Side-chain replacements in a minibinder for an ABC transporter ATPase

The target is an ABC transporter ATPase from unclassified Crocinitomicaceae.

Target sequence: MIFKSLHPHSKIWIYISSIPINNSYKEEISLLFKKFNDEWKSHGEKISGSLKFIGNNIVVIGANYLGGDMCGRSVDAQVRFVSQIDQELGLDLLNRNNLAFSILDKINIFSFSEIENLIKEDKINRRTRFYNNYCSKNSDSLQLPFGDSPLGSRYFS

Starting binder sequence: SFPEFFSEENASLLFEYVIRLRRRAEEDEGAQGELEQAIEAFEQLMDELEDFEIEINFGDDDEDDEEDEQGLQLFREAMEALRQQQQ

Every structure and every effect on binding described here comes from computation, not from a laboratory test.

1. Q: Which label fits I19->V in the binder: beneficial, detrimental or neutral? A: Neutral, by prediction. I19, in the binder's first helix, rests against E27 and S30 of a target helix. Valine, one carbon smaller, keeps target S30 and trades E27 for L31. The similar branched, nonpolar shape seems to serve equally well, and the starting binder remains the best design so far.

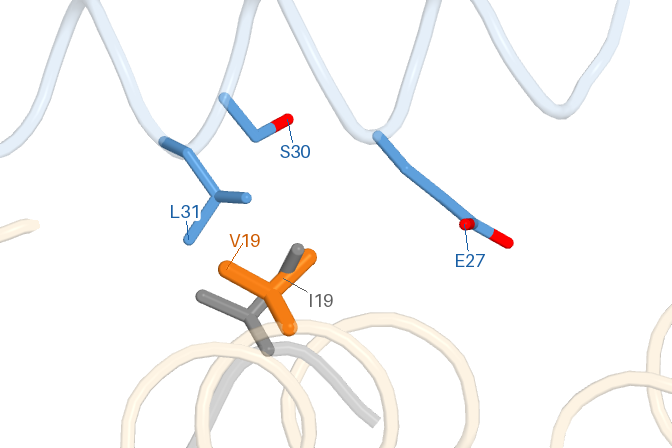
I19->V beside target E27, S30 and L31, with the old side chain in gray, the new one in orange and target residues in blue. Here and below, any dashes link polar atoms that lie close in one sampled model; the text counts only contacts that most of the models share.

2. Q: Is L35->A predicted to strengthen or weaken binding? A: To strengthen it. Position 35 lies in the binder's second helix, and neither leucine nor alanine has a steady contact with the target, so the contacts do not explain the gain. Alanine favors helices and might act through the binder's own fold. This variant becomes the best design so far.

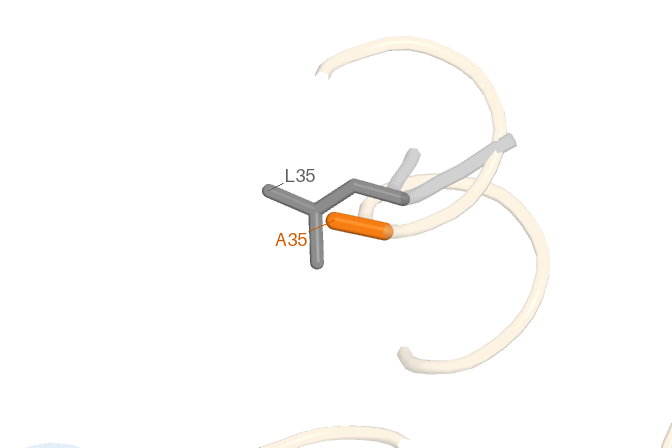
L35->A, with no target residue close enough to be drawn.

3. Q: In plain terms, does N57->H help or harm predicted binding? A: Neither, really. N57, on the binder's strand, hydrogen-bonds to target S5 and S50. Histidine can also donate and accept hydrogen bonds, and here it keeps the one to S50, which may be enough. The replacement is not kept.

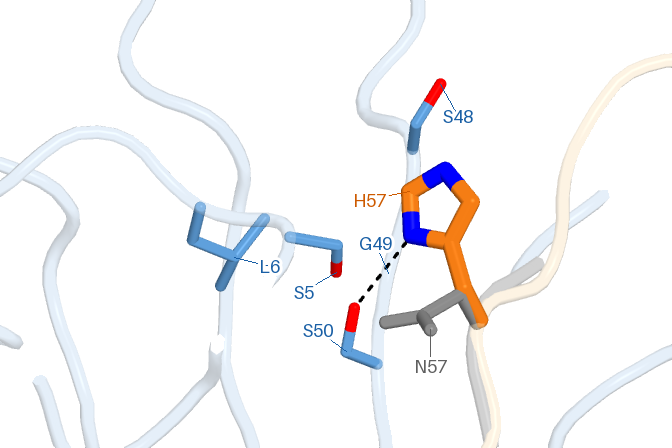
N57->H near target S5, S48, G49 and S50.

4. Q: Could you say how E55->R is likely to affect the interaction? A: It is predicted to hurt badly. E55, also on the binder's strand, lies against target F3 and K52, forms a salt bridge with K52 and hydrogen-bonds to the backbone of K4. With arginine, the binder has no reliable placement on the target. Putting a positive charge beside target K52 probably turns attraction into repulsion. E55 stays.

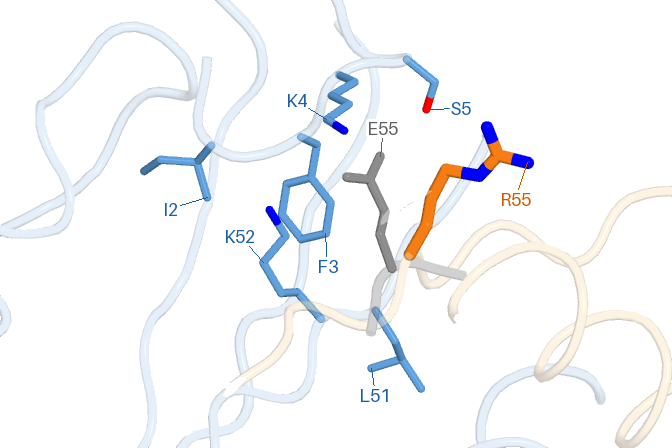
E55->R laid onto the earlier design's pose, near target F3, K4 and K52.

5. Q: Verdict on R22->K + E43->L + E55->M? A: Strongly detrimental in the prediction. Beforehand, R22 in the binder's first helix forms a salt bridge with target E27 and touches L31, while E43 in the second helix sits near the like charge of target E27. The variant cannot be placed with confidence. Methionine cannot reproduce the salt bridge from binder E55 to target K52, which is a plausible cause, but the other replacements may contribute. None is kept.

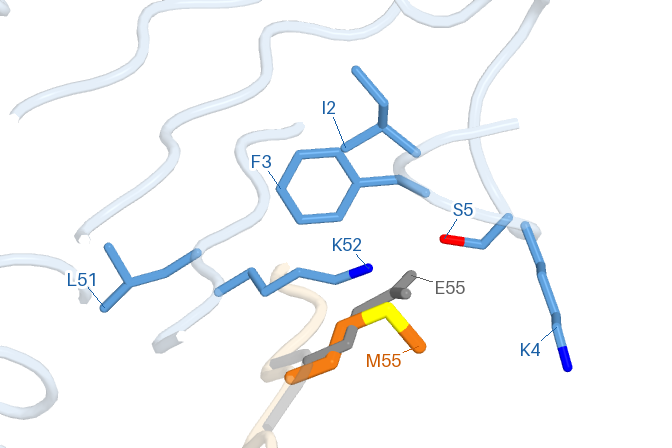
E55->M near target F3, K4, L51 and K52.

6. Q: Rate D51->E + F58->T + D61->A: helps, hurts or neutral? A: Hurts, as modelled. All are binder loop positions. F58 nestles among target F33, K34, G49 and L51, with a backbone hydrogen bond to G49, whereas threonine retains only F33. D51 grazes target D105 and K106, while E51 hydrogen-bonds to S102, Y131 and Q143. Position 61 has no steady contact either way, and contacts along the binder's first helix shift. Losing the aromatic ring may outweigh the new bonds, though this variant does not isolate it. The set is dropped.

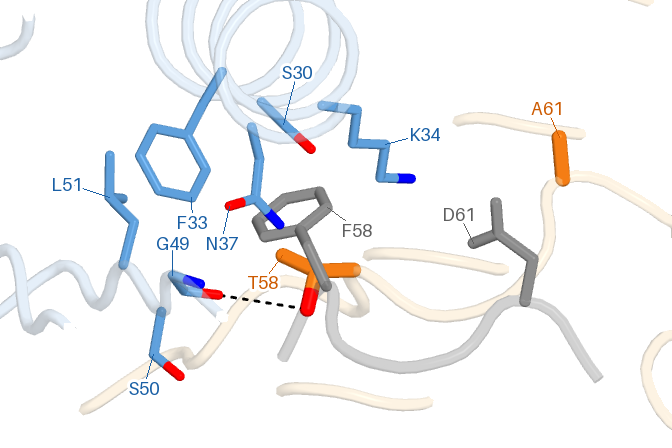
F58->T + D61->A, with target F33, K34, G49 and L51 among the residues drawn.

7. Q: Is I19->E best labelled beneficial, detrimental or neutral? A: Predicted to be severely detrimental. In the best design so far, binder I19 leans on target E27, S30 and L31. With glutamate, no dependable bound arrangement emerges. Since valine is tolerated, the likely trouble is a negative charge placed next to target E27 and partly buried against L31. I19 stays.

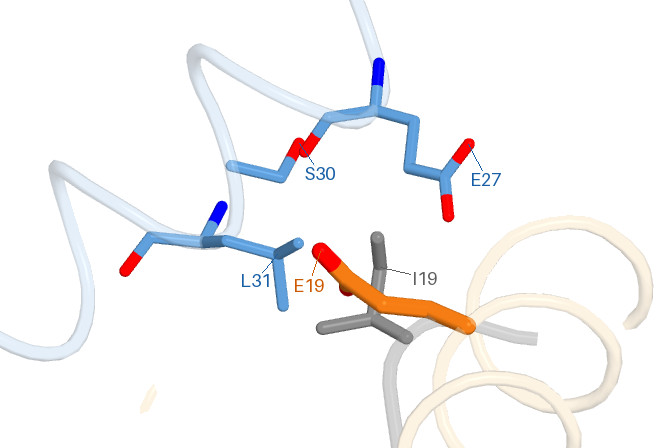
I19->E beside target E27, S30 and L31.

8. Q: Is D51->Y expected to strengthen or weaken binding? A: Neither; predicted binding stays about the same. In place of the aspartate's faint contact with target D105 and K106, tyrosine lies against I107 and hydrogen-bonds to Y131. Binder F52 gains a backbone hydrogen bond to target G55, while binder I19 loses target L31. Contacts from this loop seem to add little overall, and the replacement is not kept.

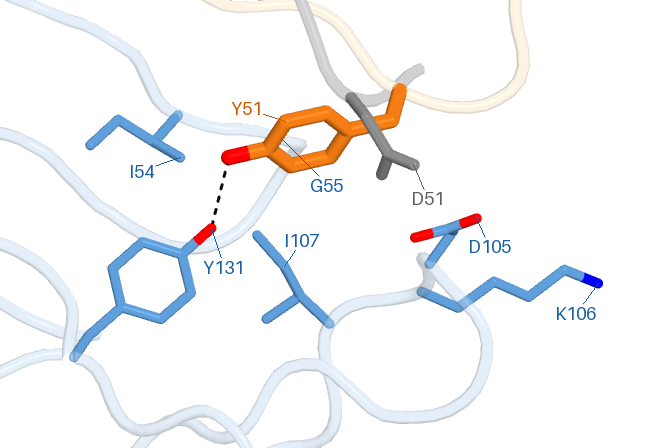
D51->Y near target D105, K106, I107 and Y131.

9. Q: Put plainly, does M46->E help or harm predicted binding? A: Neither. M46, in the binder's second helix, touches target N23. Glutamate preserves that contact, reaches N22 and hydrogen-bonds to the backbone of N23. This polar patch appears to accept either flexible side chain, with the new bond perhaps offset by the cost of drawing a charge out of water. M46 stays.

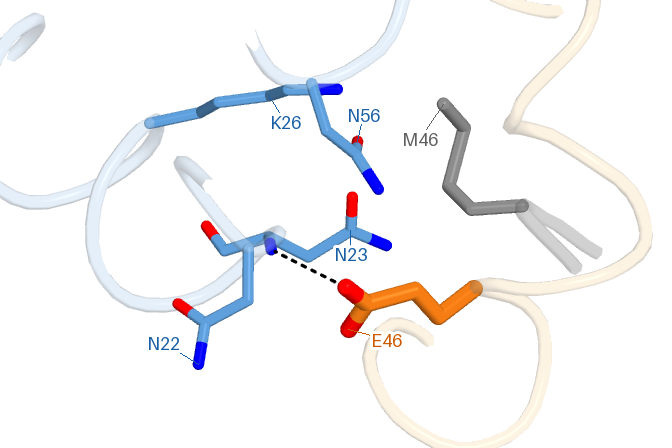
M46->E near target N22, N23 and K26.

10. Q: What is M46->R + D51->L + E55->F likely to do to the interaction? A: It is predicted to weaken it greatly. The old residues supply binder M46's contact with target N23, D51's light brush with target D105 and K106, and E55's links to target F3, K4 and K52. The variant has no trustworthy placement, so its contacts are unknown. Losing the negative charge at binder 55 is again a suspect, though the effects cannot be separated. The set is dropped.

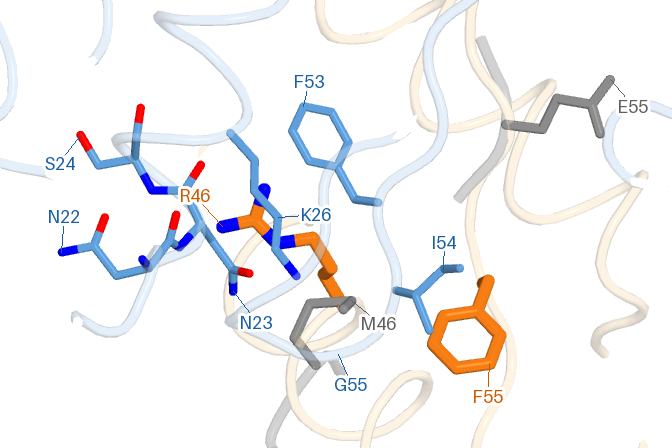
M46->R + E55->F laid onto the earlier design's pose, with target N23, K26 and F53 among the residues drawn.

11. Q: Verdict on I39->S? A: Beneficial, by prediction. I39, in the binder's second helix, presses a nonpolar side chain against target E27. Serine instead offers that carboxylate a hydrogen bond, which probably suits it better. The like-charge approach of binder E43 to target E27 also disappears, as does the contact between binder I19 and target L31. This variant, carrying L35->A + I39->S, becomes the best design so far.

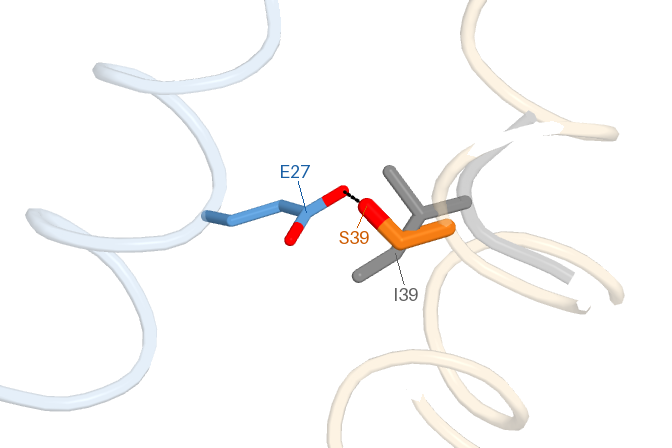
I39->S beside target E27.

12. Q: How does E55->D rate: helps, hurts or neutral? A: It hurts predicted binding. Aspartate keeps the charge and the salt bridge to target K52, but being one carbon shorter it loses the contact with F3 and the hydrogen bond to the K4 backbone. The drop is milder than with arginine, suggesting that both charge and reach matter at this strand position. E55 stays.

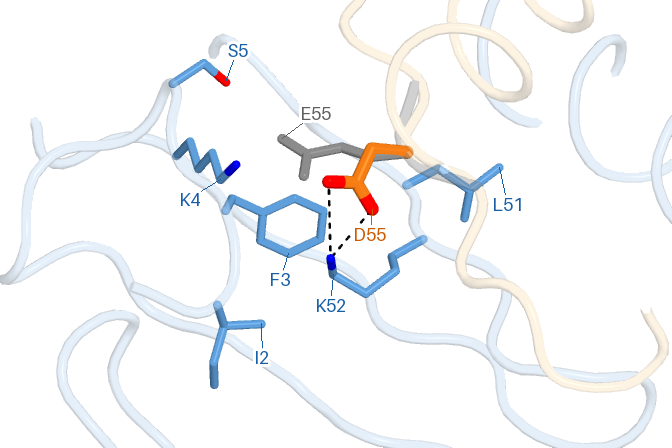
E55->D near target F3, K4 and K52.

13. Q: Which label suits E43->D + F52->P + N57->H: beneficial, detrimental or neutral? A: Predicted to be beneficial. Binder E43 only skims target N23, whereas D43 hydrogen-bonds to it. Loop position 52 stays in slight contact with target F53 and G55, and proline may stiffen the approach to the binder's strand. H57 keeps the hydrogen bonds to target S5 and S50 and also rests against S50. Binder E55 loses its bond to target K4, and binder I56 its contact with target F53. N57->H alone is neutral in variant 3, and no single replacement can be credited here. All are carried into the new best design so far.

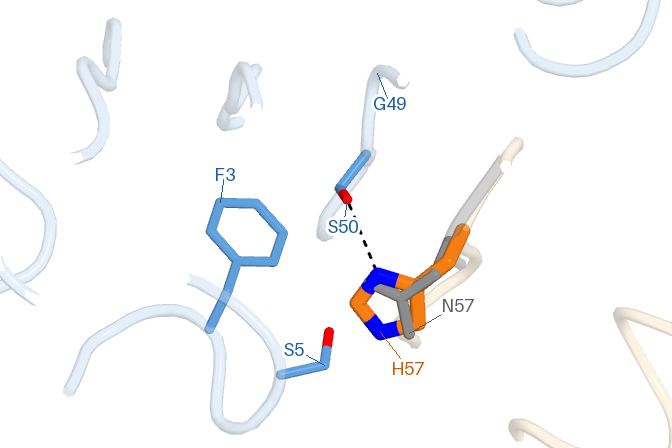
N57->H near target F3, S5, G49 and S50.

14. Q: Is I54->L predicted to strengthen or weaken binding? A: Neither; it stays about level. On the binder's strand, both residues lie against target F53 and hydrogen-bond with it backbone to backbone, so either nonpolar shape seems adequate. Binder E55 regains its bond to target K4, while binder F42 loses target N23. I54 stays.

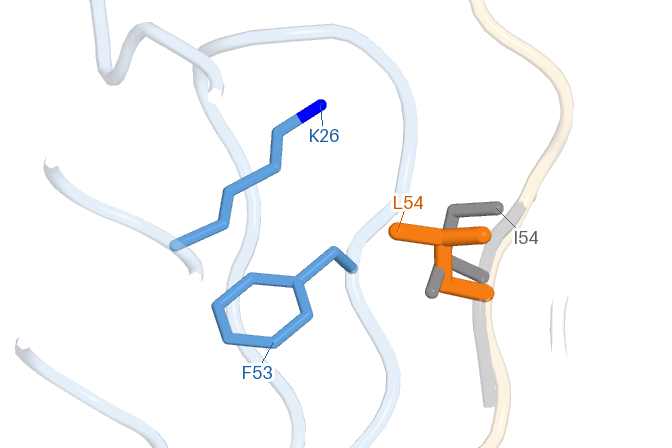
I54->L beside target K26 and F53.

15. Q: Plainly, does D51->E help or harm the binder's predicted binding? A: Neither, really. Binder D51 now touches target G55, and glutamate only brushes N23, K26 and N56. The hydrogen bonds E51 makes in variant 6 are absent, which suggests that this loop position has no fixed partner. The replacement is not kept.

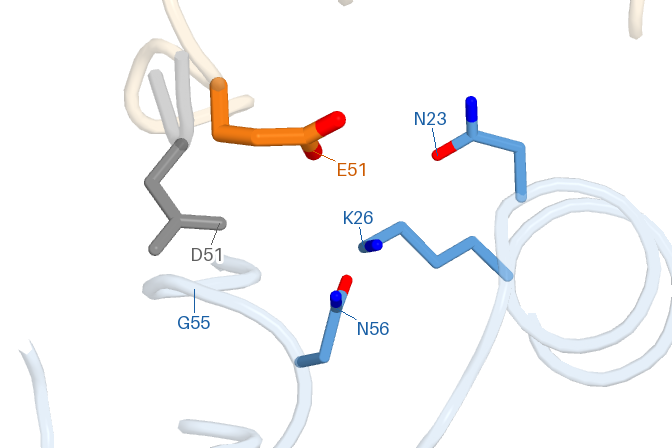
D51->E near target N23, K26, G55 and N56.

16. Q: Could you tell me the expected effect of F15->Y + I19->L + D61->E? A: Predicted binding is much weaker. F15, in the binder's first helix, fits against target K26, E27, S30 and F53. Tyrosine hydrogen-bonds to the backbone of K26 and E27 but loses S30 and F53. L19 keeps target S30 and trades E27 for L31, and E61 preserves D61's salt bridge to target K34. Binder V18 and F42 lose target E27 and N23, respectively. The added hydroxyl may disturb a snug fit, although leucine's different branching could also matter. None is kept.

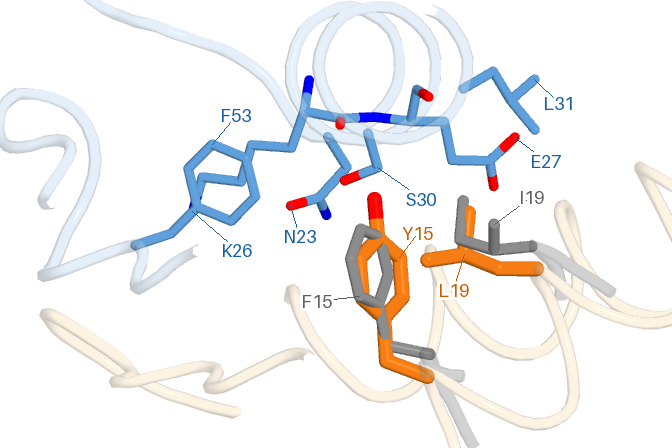
F15->Y + I19->L near target K26, E27, S30, L31 and F53.

17. Q: Verdict on I19->V in the present background? A: Neutral in the prediction. Valine keeps target S30 and gives up E27, while binder R23 gains a contact with target L31. As in variant 1, a slightly smaller nonpolar side chain appears to be tolerated. I19 stays.

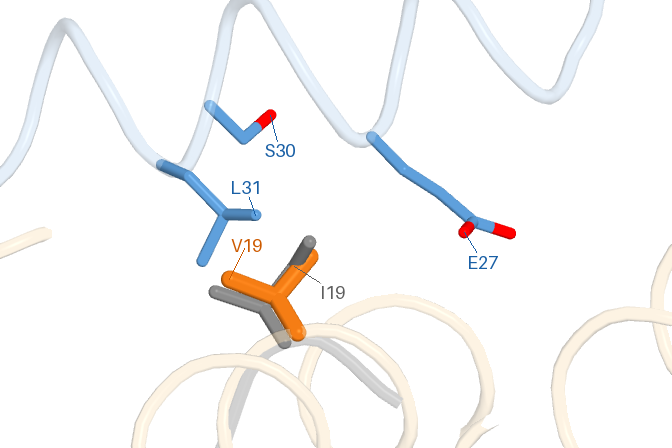
I19->V beside target E27, S30 and L31.

The best design overall is variant 13, carrying L35->A + I39->S + E43->D + F52->P + N57->H. It is predicted to bind far better than the starting binder, with a confidently modelled interface.

Final binder sequence: SFPEFFSEENASLLFEYVIRLRRRAEEDEGAQGEAEQASEAFDQLMDELEDPEIEIHFGDDDEDDEEDEQGLQLFREAMEALRQQQQ

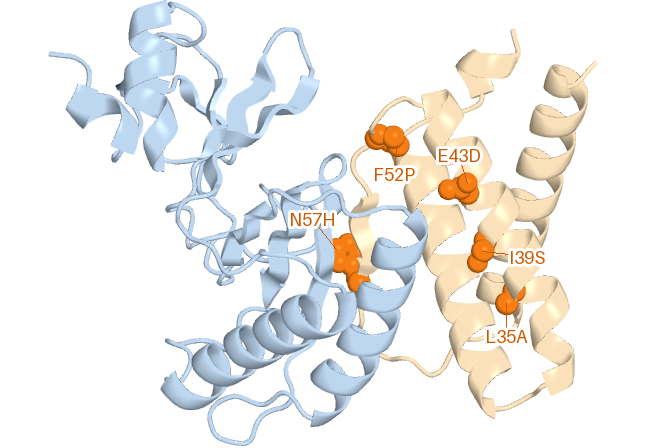
The whole final complex, with the target in pale blue, the binder in pale orange and side chains that differ from the start as orange spheres.

For this target, the predictions favor a binder that pairs with its exposed strand and covers the neighboring helix. Binder I54, I56 and F58 make backbone hydrogen bonds to target F53, L51 and G49. Position 55 does best as glutamate, negative enough for target K52 and long enough to reach F3. Position 54 accepts isoleucine or leucine, and 57 accepts asparagine or histidine facing the target's serines.

Along the target helix, the predictions favor isoleucine or valine at binder 19 and retaining phenylalanine at 15 and 58, although the rings are only replaced in combination with other changes. Target E27 is suited by a hydrogen-bonding serine at binder 39, alongside a salt bridge from R22. In the final model, binder D43 bonds to target N23, and binder E26 and D61 pair with target K35 and K34. Alanine is favored at binder 35 for reasons the contacts leave open.

The predictions argue against a negative charge at binder 19 and against reversing the charge or shortening the side chain at 55, and the combinations that remove that charge also fare badly. Extra hydrogen bonds from binder 46 or 51 bring no predicted gain.